# Side-chain swaps in an antibody Fv against nitrogen regulatory protein P-II

The target is nitrogen regulatory protein P-II from Cyanobacteriota.

Target sequence: MKKITAIIRSHKLEEVKTTLINSGVIGLTVSDMRQFGRFKKQEILYRGAEYTIDFVNRIKLEIIVDEHQVSSLLDALVNSASTGEIGDGKIFISPINEIVRIRTGETNIEAI

Starting Fv, numbered sequentially along each chain: VH: EVQLVQSGPELKKPGASVKVSCKASGYTFTLFLINWVRQAPGQGLEWMGWIINGIDMLTYADDFKGRFVFSLDTSVSTAYLQISSLKAEDTAVYYCERGMNGSNWGQGTLVTVSS VL: DIQVTQSPSSLSASVGDRVTITCITSTDVYQNLNWYQQKPGKVPKLLISGATKLQPGVPSRFSGSGSGTDFTLTISSLQPEDVATYYCLQNYIDPRTFGQGTKVEIK

All structures and binding outcomes are predictions drawn from modelled interfaces, not measurements.

## Heavy-chain I55N + light-chain Y30F + N32V + D94K

Heavy-chain Ile55 grazes target Ile93. In light-chain CDR-L1, Tyr30 rests on target Ser23 and Gly24, and Asn32 hydrogen-bonds to Ser23. Asp94 in CDR-L3 engages target His68 and Ser71.

Predicted affinity is far lower than for the starting design, which remains the reference. No reliable pose emerges, plausibly because valine cannot replace asparagine's hydrogen bonds and lysine reverses a charge.

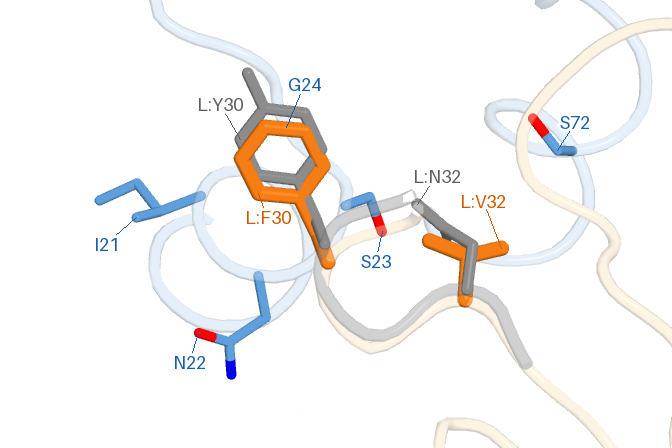
Light-chain Y30F + N32V near target Asn22, Ser23 and Gly24, with old side chains gray, new ones orange and target residues blue. Throughout, dashed lines are the polar contacts of just the one model drawn; the text follows the consensus of the predictions, so the two can differ.

## Light-chain Y30F + Y92R + D94S + R96E

Alongside Tyr30 and Asp94, this trial replaces Tyr92, which lies against target Gln69, and Arg96, which bonds to target Ser71 and pairs with Asp75.

The mutant's predicted binding is greatly diminished, and the swaps are dropped. Its placement is uncertain, but Glu96 would face an acid and may be repelled.

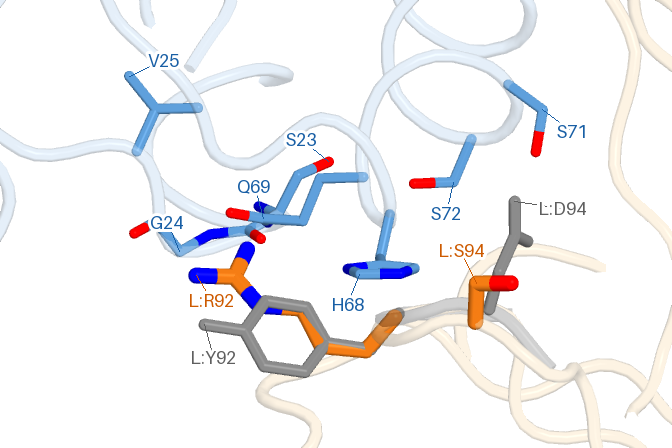
Light-chain Y92R + D94S, overlaid on the reference pose, near target His68, Gln69 and Ser71.

## Heavy-chain L31N + light-chain Y92K + D94E + R96N

Heavy-chain Leu31 has no consistent contact, while the three light-chain residues hold target His68, Gln69, Ser71, Ser72 and Asp75.

When these swaps are applied, contact with the target is expected to weaken sharply, so none is kept. The model finds no dependable arrangement; losing both a ring and a salt bridge may contribute.

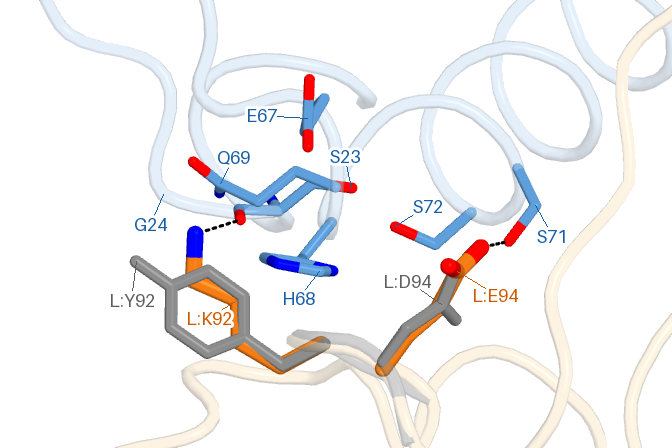
Light-chain Y92K + D94E near target His68, Gln69 and Ser71.

## Light-chain Q31E + N32V + Y92N + D94G

Gln31 makes a backbone hydrogen bond with target Asn22, next to Asn32 on target Ser23. Tyr92 and Asp94 cover the target's His68–Gln69 loop.

With these swaps, the modelled association deteriorates severely, and the reference stands. The pose is unresolved, perhaps because two light-chain loops lose side-chain contacts together.

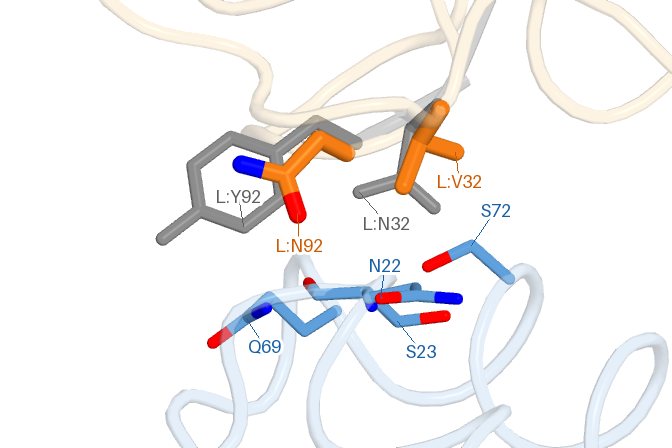
Light-chain Y92N + N32V, overlaid on the reference pose, near target Ser23, Gln69 and Ser72.

## Heavy-chain M100F + N101K + light-chain N91Y + Y92F

In CDR-H3, Met100 lies along the target helix at Leu74, Asp75 and Val78, and the Asn101 backbone bonds to target Asn79. Light-chain Asn91 and Tyr92 make backbone bonds to target Ser72.

These swaps are predicted to help binding, and the variant becomes the reference. Phe100 meets target Val78 and Ser82, Tyr91 presses against Ser72, and Lys101 and Phe92 keep their predecessors' contacts. The added rings may cover the helix better, though no swap is tested alone.

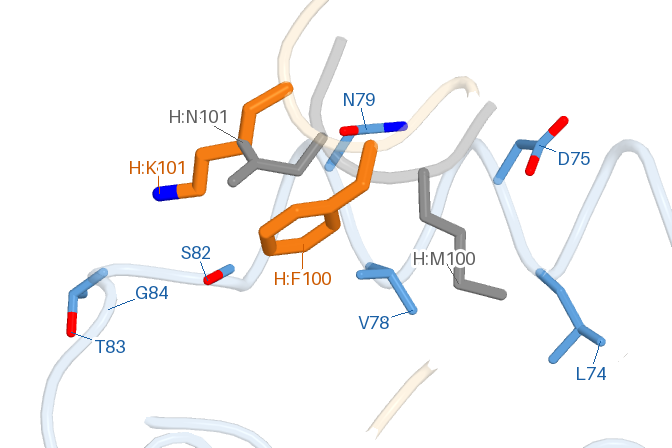
Heavy-chain M100F + N101K near target Val78, Asn79 and Ser82.

## Heavy-chain I52T + light-chain Y30H + Y91D + I93F

Heavy-chain Ile52 brushes target Leu74. Light-chain Tyr30, Tyr91 and Ile93 sit against target Ser23, Ser72 and Gln69, respectively.

This variant's predicted affinity is far below the reference's, and it is discarded. No trustworthy pose results; trading the Tyr91 ring for a small acid may cost packing.

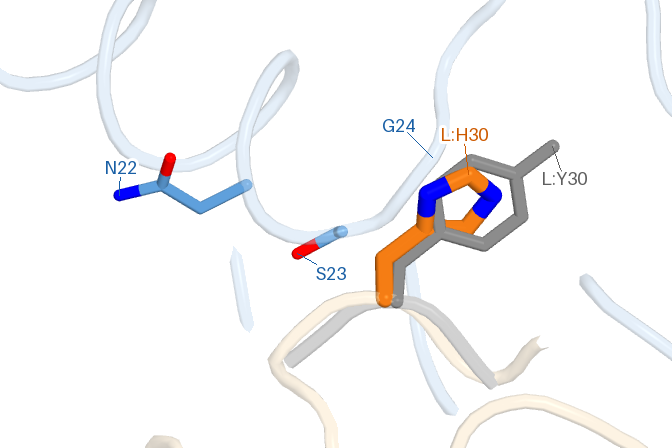
Light-chain Y30H, overlaid on the reference pose, near target Asn22, Ser23 and Gly24.

## Heavy-chain L33F + light-chain Y30W + F92V + I93F

Heavy-chain Leu33 in CDR-H1 skims target Asp75. Light-chain Tyr30 covers target Ser23 and Gly24, while Phe92 and Ile93 share Gln69.

Computed binding is greatly diminished in this mutant, which is set aside. The light-chain replacements keep their partners, and heavy-chain Phe33 reaches target Leu74 and Asp75. However, light-chain Arg96 loses its salt bridge, and Asn32 shifts its bond from the target's Ser23 backbone to that of Asn22. The extra bulk may disturb neighboring polar contacts.

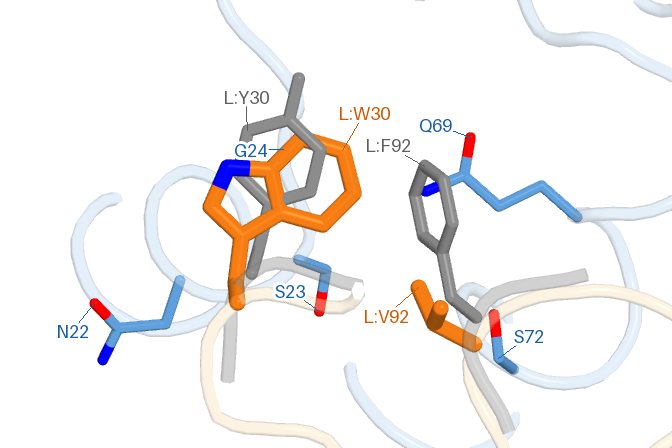
Light-chain F92V + Y30W near target Ser23, Gly24 and Gln69.

## Heavy-chain M57K + light-chain Q31N + F92Y + R96H

Met57 in CDR-H2 rests on target Val70 and Ile93. Light-chain Gln31, Phe92 and Arg96 engage target Asn22, Gln69 and Asp75, respectively.

Once these swaps are made, contact is expected to weaken markedly, leaving the reference in place. No pose is convincing, but a charged lysine probably suits the nonpolar patch poorly.

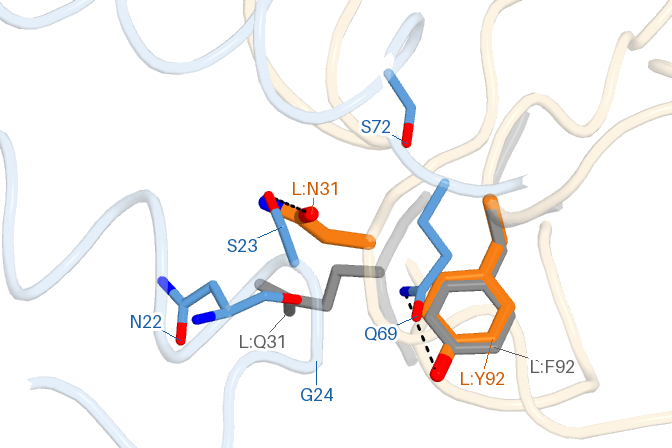
Light-chain F92Y + Q31N near target Asn22 and Gln69.

## Heavy-chain G99K + light-chain Y30I + D94V + R96Y

The heavy-chain Gly99 backbone bonds to target Asn79. Light-chain Tyr30 lies on target Ser23, and Asp94 and Arg96 both bond to target Ser71.

The modelled association deteriorates greatly with this set, which is not retained. The binder has no well-defined position, possibly because both light-chain bonds to Ser71 are disturbed.

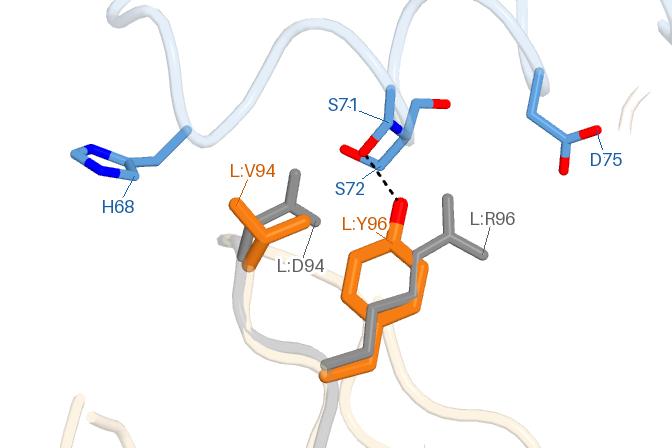
Light-chain R96Y + D94V near target His68, Ser71 and Asp75.

## Heavy-chain K101G + light-chain F92Y + I93V + D94N

Heavy-chain Lys101 reaches target Asn79 through its backbone. Light-chain Phe92, Ile93 and Asp94 line the target from His68 to Ser72.

These swaps are predicted to hurt binding and are dropped. All four positions keep their contacts, with light-chain Asn94 mimicking aspartate and Val93 adding target His68. Heavy-chain Ile55 takes over target Ile93 from Met57. These small differences do not explain the decline.

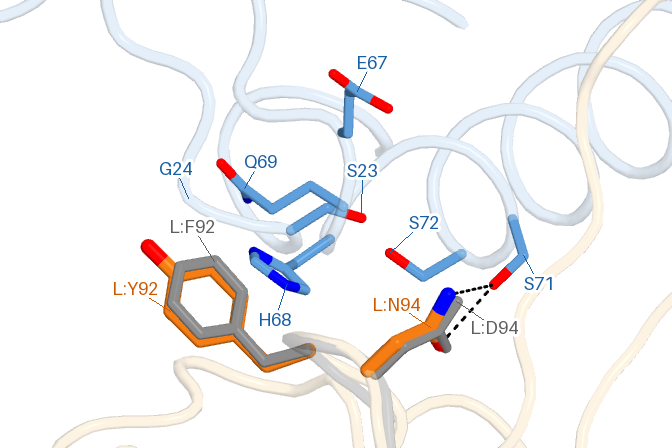
Light-chain F92Y + D94N near target His68, Gln69 and Ser71.

## Heavy-chain M57V + F100Y + light-chain N32Y + I93P

Heavy-chain Met57 and Phe100 lean on target Val70 and Val78, respectively. Light-chain Asn32 bonds to target Ser23, and Ile93 touches Gln69.

The variant's computed affinity is much lower, so the reference is unchanged. The pose is indeterminate; tyrosine may crowd Ser23, and proline may distort CDR-L3.

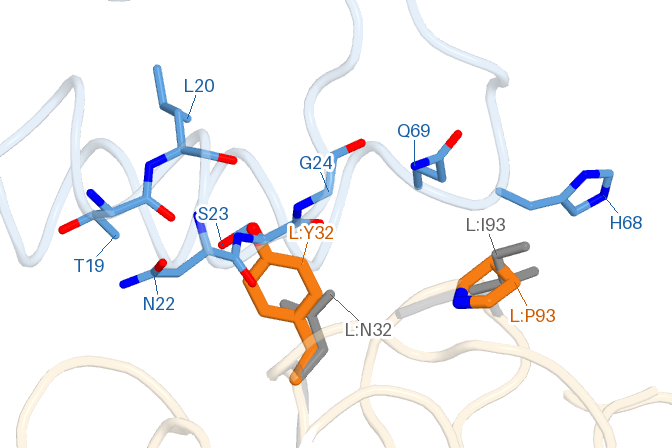
Light-chain N32Y + I93P, overlaid on the reference pose, near target Ser23 and Gln69.

## Heavy-chain F100Y + light-chain F92L + D94L + R96N

Heavy-chain Phe100 touches target Val78 and Ser82. Light-chain Phe92 lies on target Gln69, while Asp94 and Arg96 share Ser71.

Predicted binding is sharply diminished, and the mutant is discarded. It has no credible pose, perhaps because leucine cannot hydrogen-bond like aspartate and asparagine lacks arginine's reach.

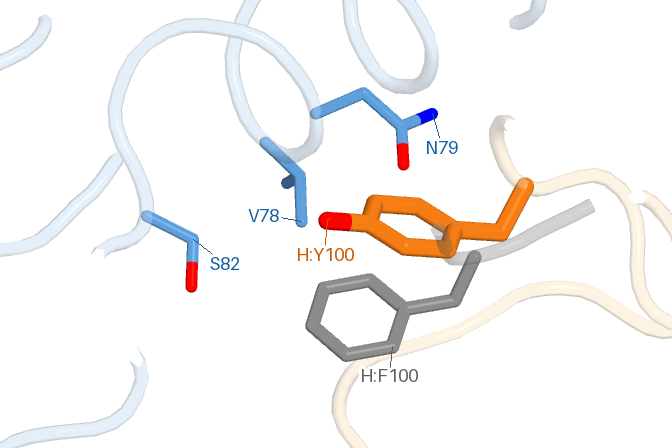
Heavy-chain F100Y, overlaid on the reference pose, near target Val78, Asn79 and Ser82.

## Heavy-chain I55F + K101R + light-chain I93N + R96K

Heavy-chain Ile55 only grazes target Ile93, and Lys101 offers just a backbone bond. Light-chain Ile93 rests on target Gln69, and Arg96 engages Ser71 and Asp75.

When these swaps are applied, contact is expected to strengthen, making this the new reference. The pose shifts. Heavy-chain Phe55 covers target Leu74, Ile91 and Ile93, while Arg101 bonds to Ser23, lies against Ala76 and Asn79, and takes over the Asp75 salt bridge. Light-chain Asn93 bonds to target Gln69, and Lys96 keeps the Ser71 bond, though Asp94 loses its own. Target Val78 passes from heavy-chain Phe100 to Phe32. Fuller nonpolar packing and a bridge between two target helices may both contribute.

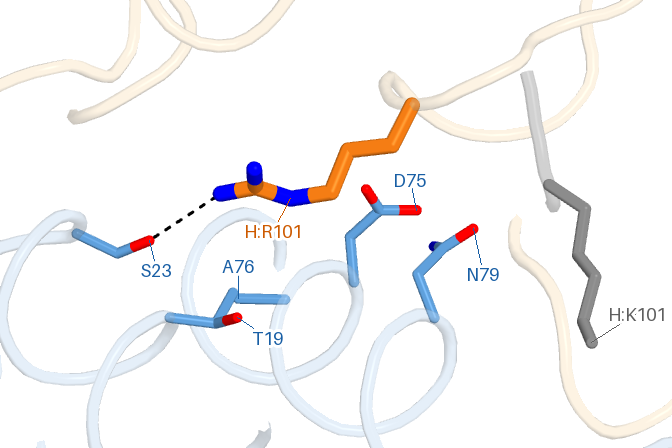
Heavy-chain K101R, with the earlier binder overlaid on the new pose, near target Ser23, Asp75 and Asn79.

## Heavy-chain F55I + R101K + light-chain Q31M + N93V

Heavy-chain Phe55 covers the nonpolar patch, and Arg101 links target Ser23 and Asp75. Light-chain Gln31 and Asn93 bond to target Asn22 and Gln69, respectively.

With these swaps, the modelled association deteriorates, and the reference stays. Heavy-chain Ile55 makes only glancing contact, and Lys101 has just a backbone bond to target Asn79. Light-chain Met31 retains target Asn22, while Val93 packs without hydrogen-bonding. This suggests that positions 55, 101 and 93 matter collectively.

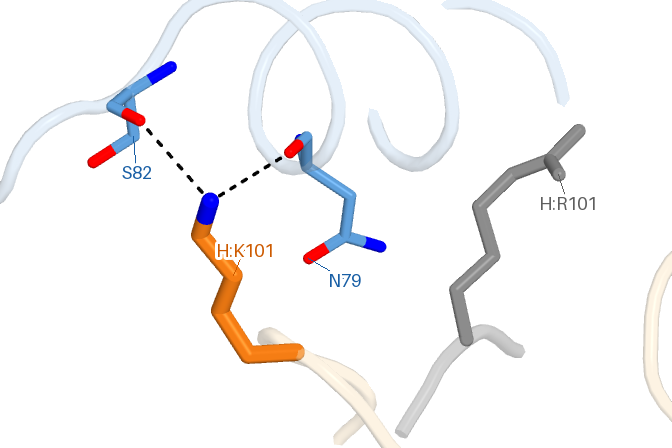
Heavy-chain R101K, with the earlier binder overlaid on the new pose, near target Asn79 and Ser82.

## Heavy-chain L33K + R101N + light-chain Q31K + Y91F

Heavy-chain Leu33 touches target Ser71, and Arg101 pairs with Asp75. Light-chain Gln31 and Tyr91 make backbone bonds to target Asn22 and Ser72, respectively.

These swaps are predicted to hurt binding badly and are not kept. No reliable pose forms; short, neutral Asn101 cannot supply the salt bridge, which may contribute.

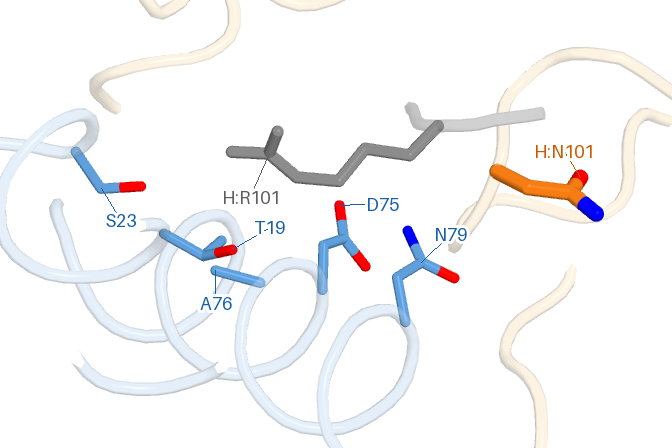
Heavy-chain R101N near target Ser23, Asp75 and Asn79.

## What the predictions favor

The best design carries heavy-chain I55F + M100F + N101R and light-chain N91Y + Y92F + I93N + R96K. Its predicted binding is far better than the start's, with moderate confidence in the interface.

Final sequence: VH: EVQLVQSGPELKKPGASVKVSCKASGYTFTLFLINWVRQAPGQGLEWMGWIINGFDMLTYADDFKGRFVFSLDTSVSTAYLQISSLKAEDTAVYYCERGFRGSNWGQGTLVTVSS VL: DIQVTQSPSSLSASVGDRVTITCITSTDVYQNLNWYQQKPGKVPKLLISGATKLQPGVPSRFSGSGSGTDFTLTISSLQPEDVATYYCLQYFNDPKTFGQGTKVEIK

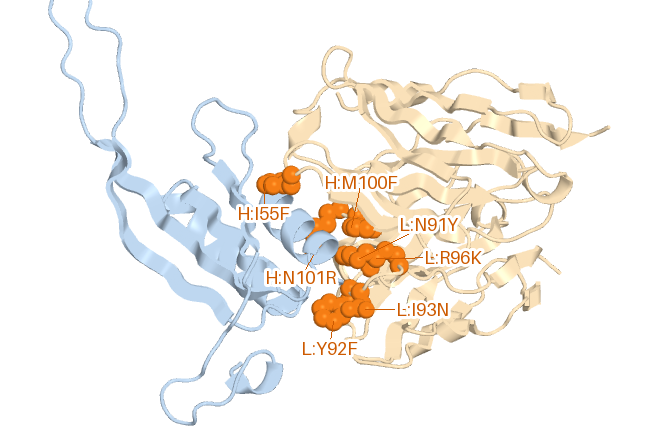
The final complex, with the target pale blue, the binder pale orange and side chains that differ from the start as orange spheres.

In the heavy chain, the predictions favor large nonpolar side chains, Phe55 and Met57, over target Val70, Leu74, Ile91 and Ile93. They also favor Phe100 against the helix at target Ser71 and Asp75, and Arg101 spanning Ser23 and Asp75.

In the light chain, they favor rings at 30, 91 and 92, with small polar residues between them: Asn32 at target Ser23, Asn93 at Gln69 and Asp94 at His68. Position 96 suits a long, basic side chain that reaches target Ser71, as does heavy-chain Trp50.

The predictions disfavor nonpolar or bulky replacements at light-chain 32 and 94, loss of the positive charge at light-chain 96, and lysine at heavy-chain 33 or 57. Because every trial combines swaps, each single-position preference remains an inference.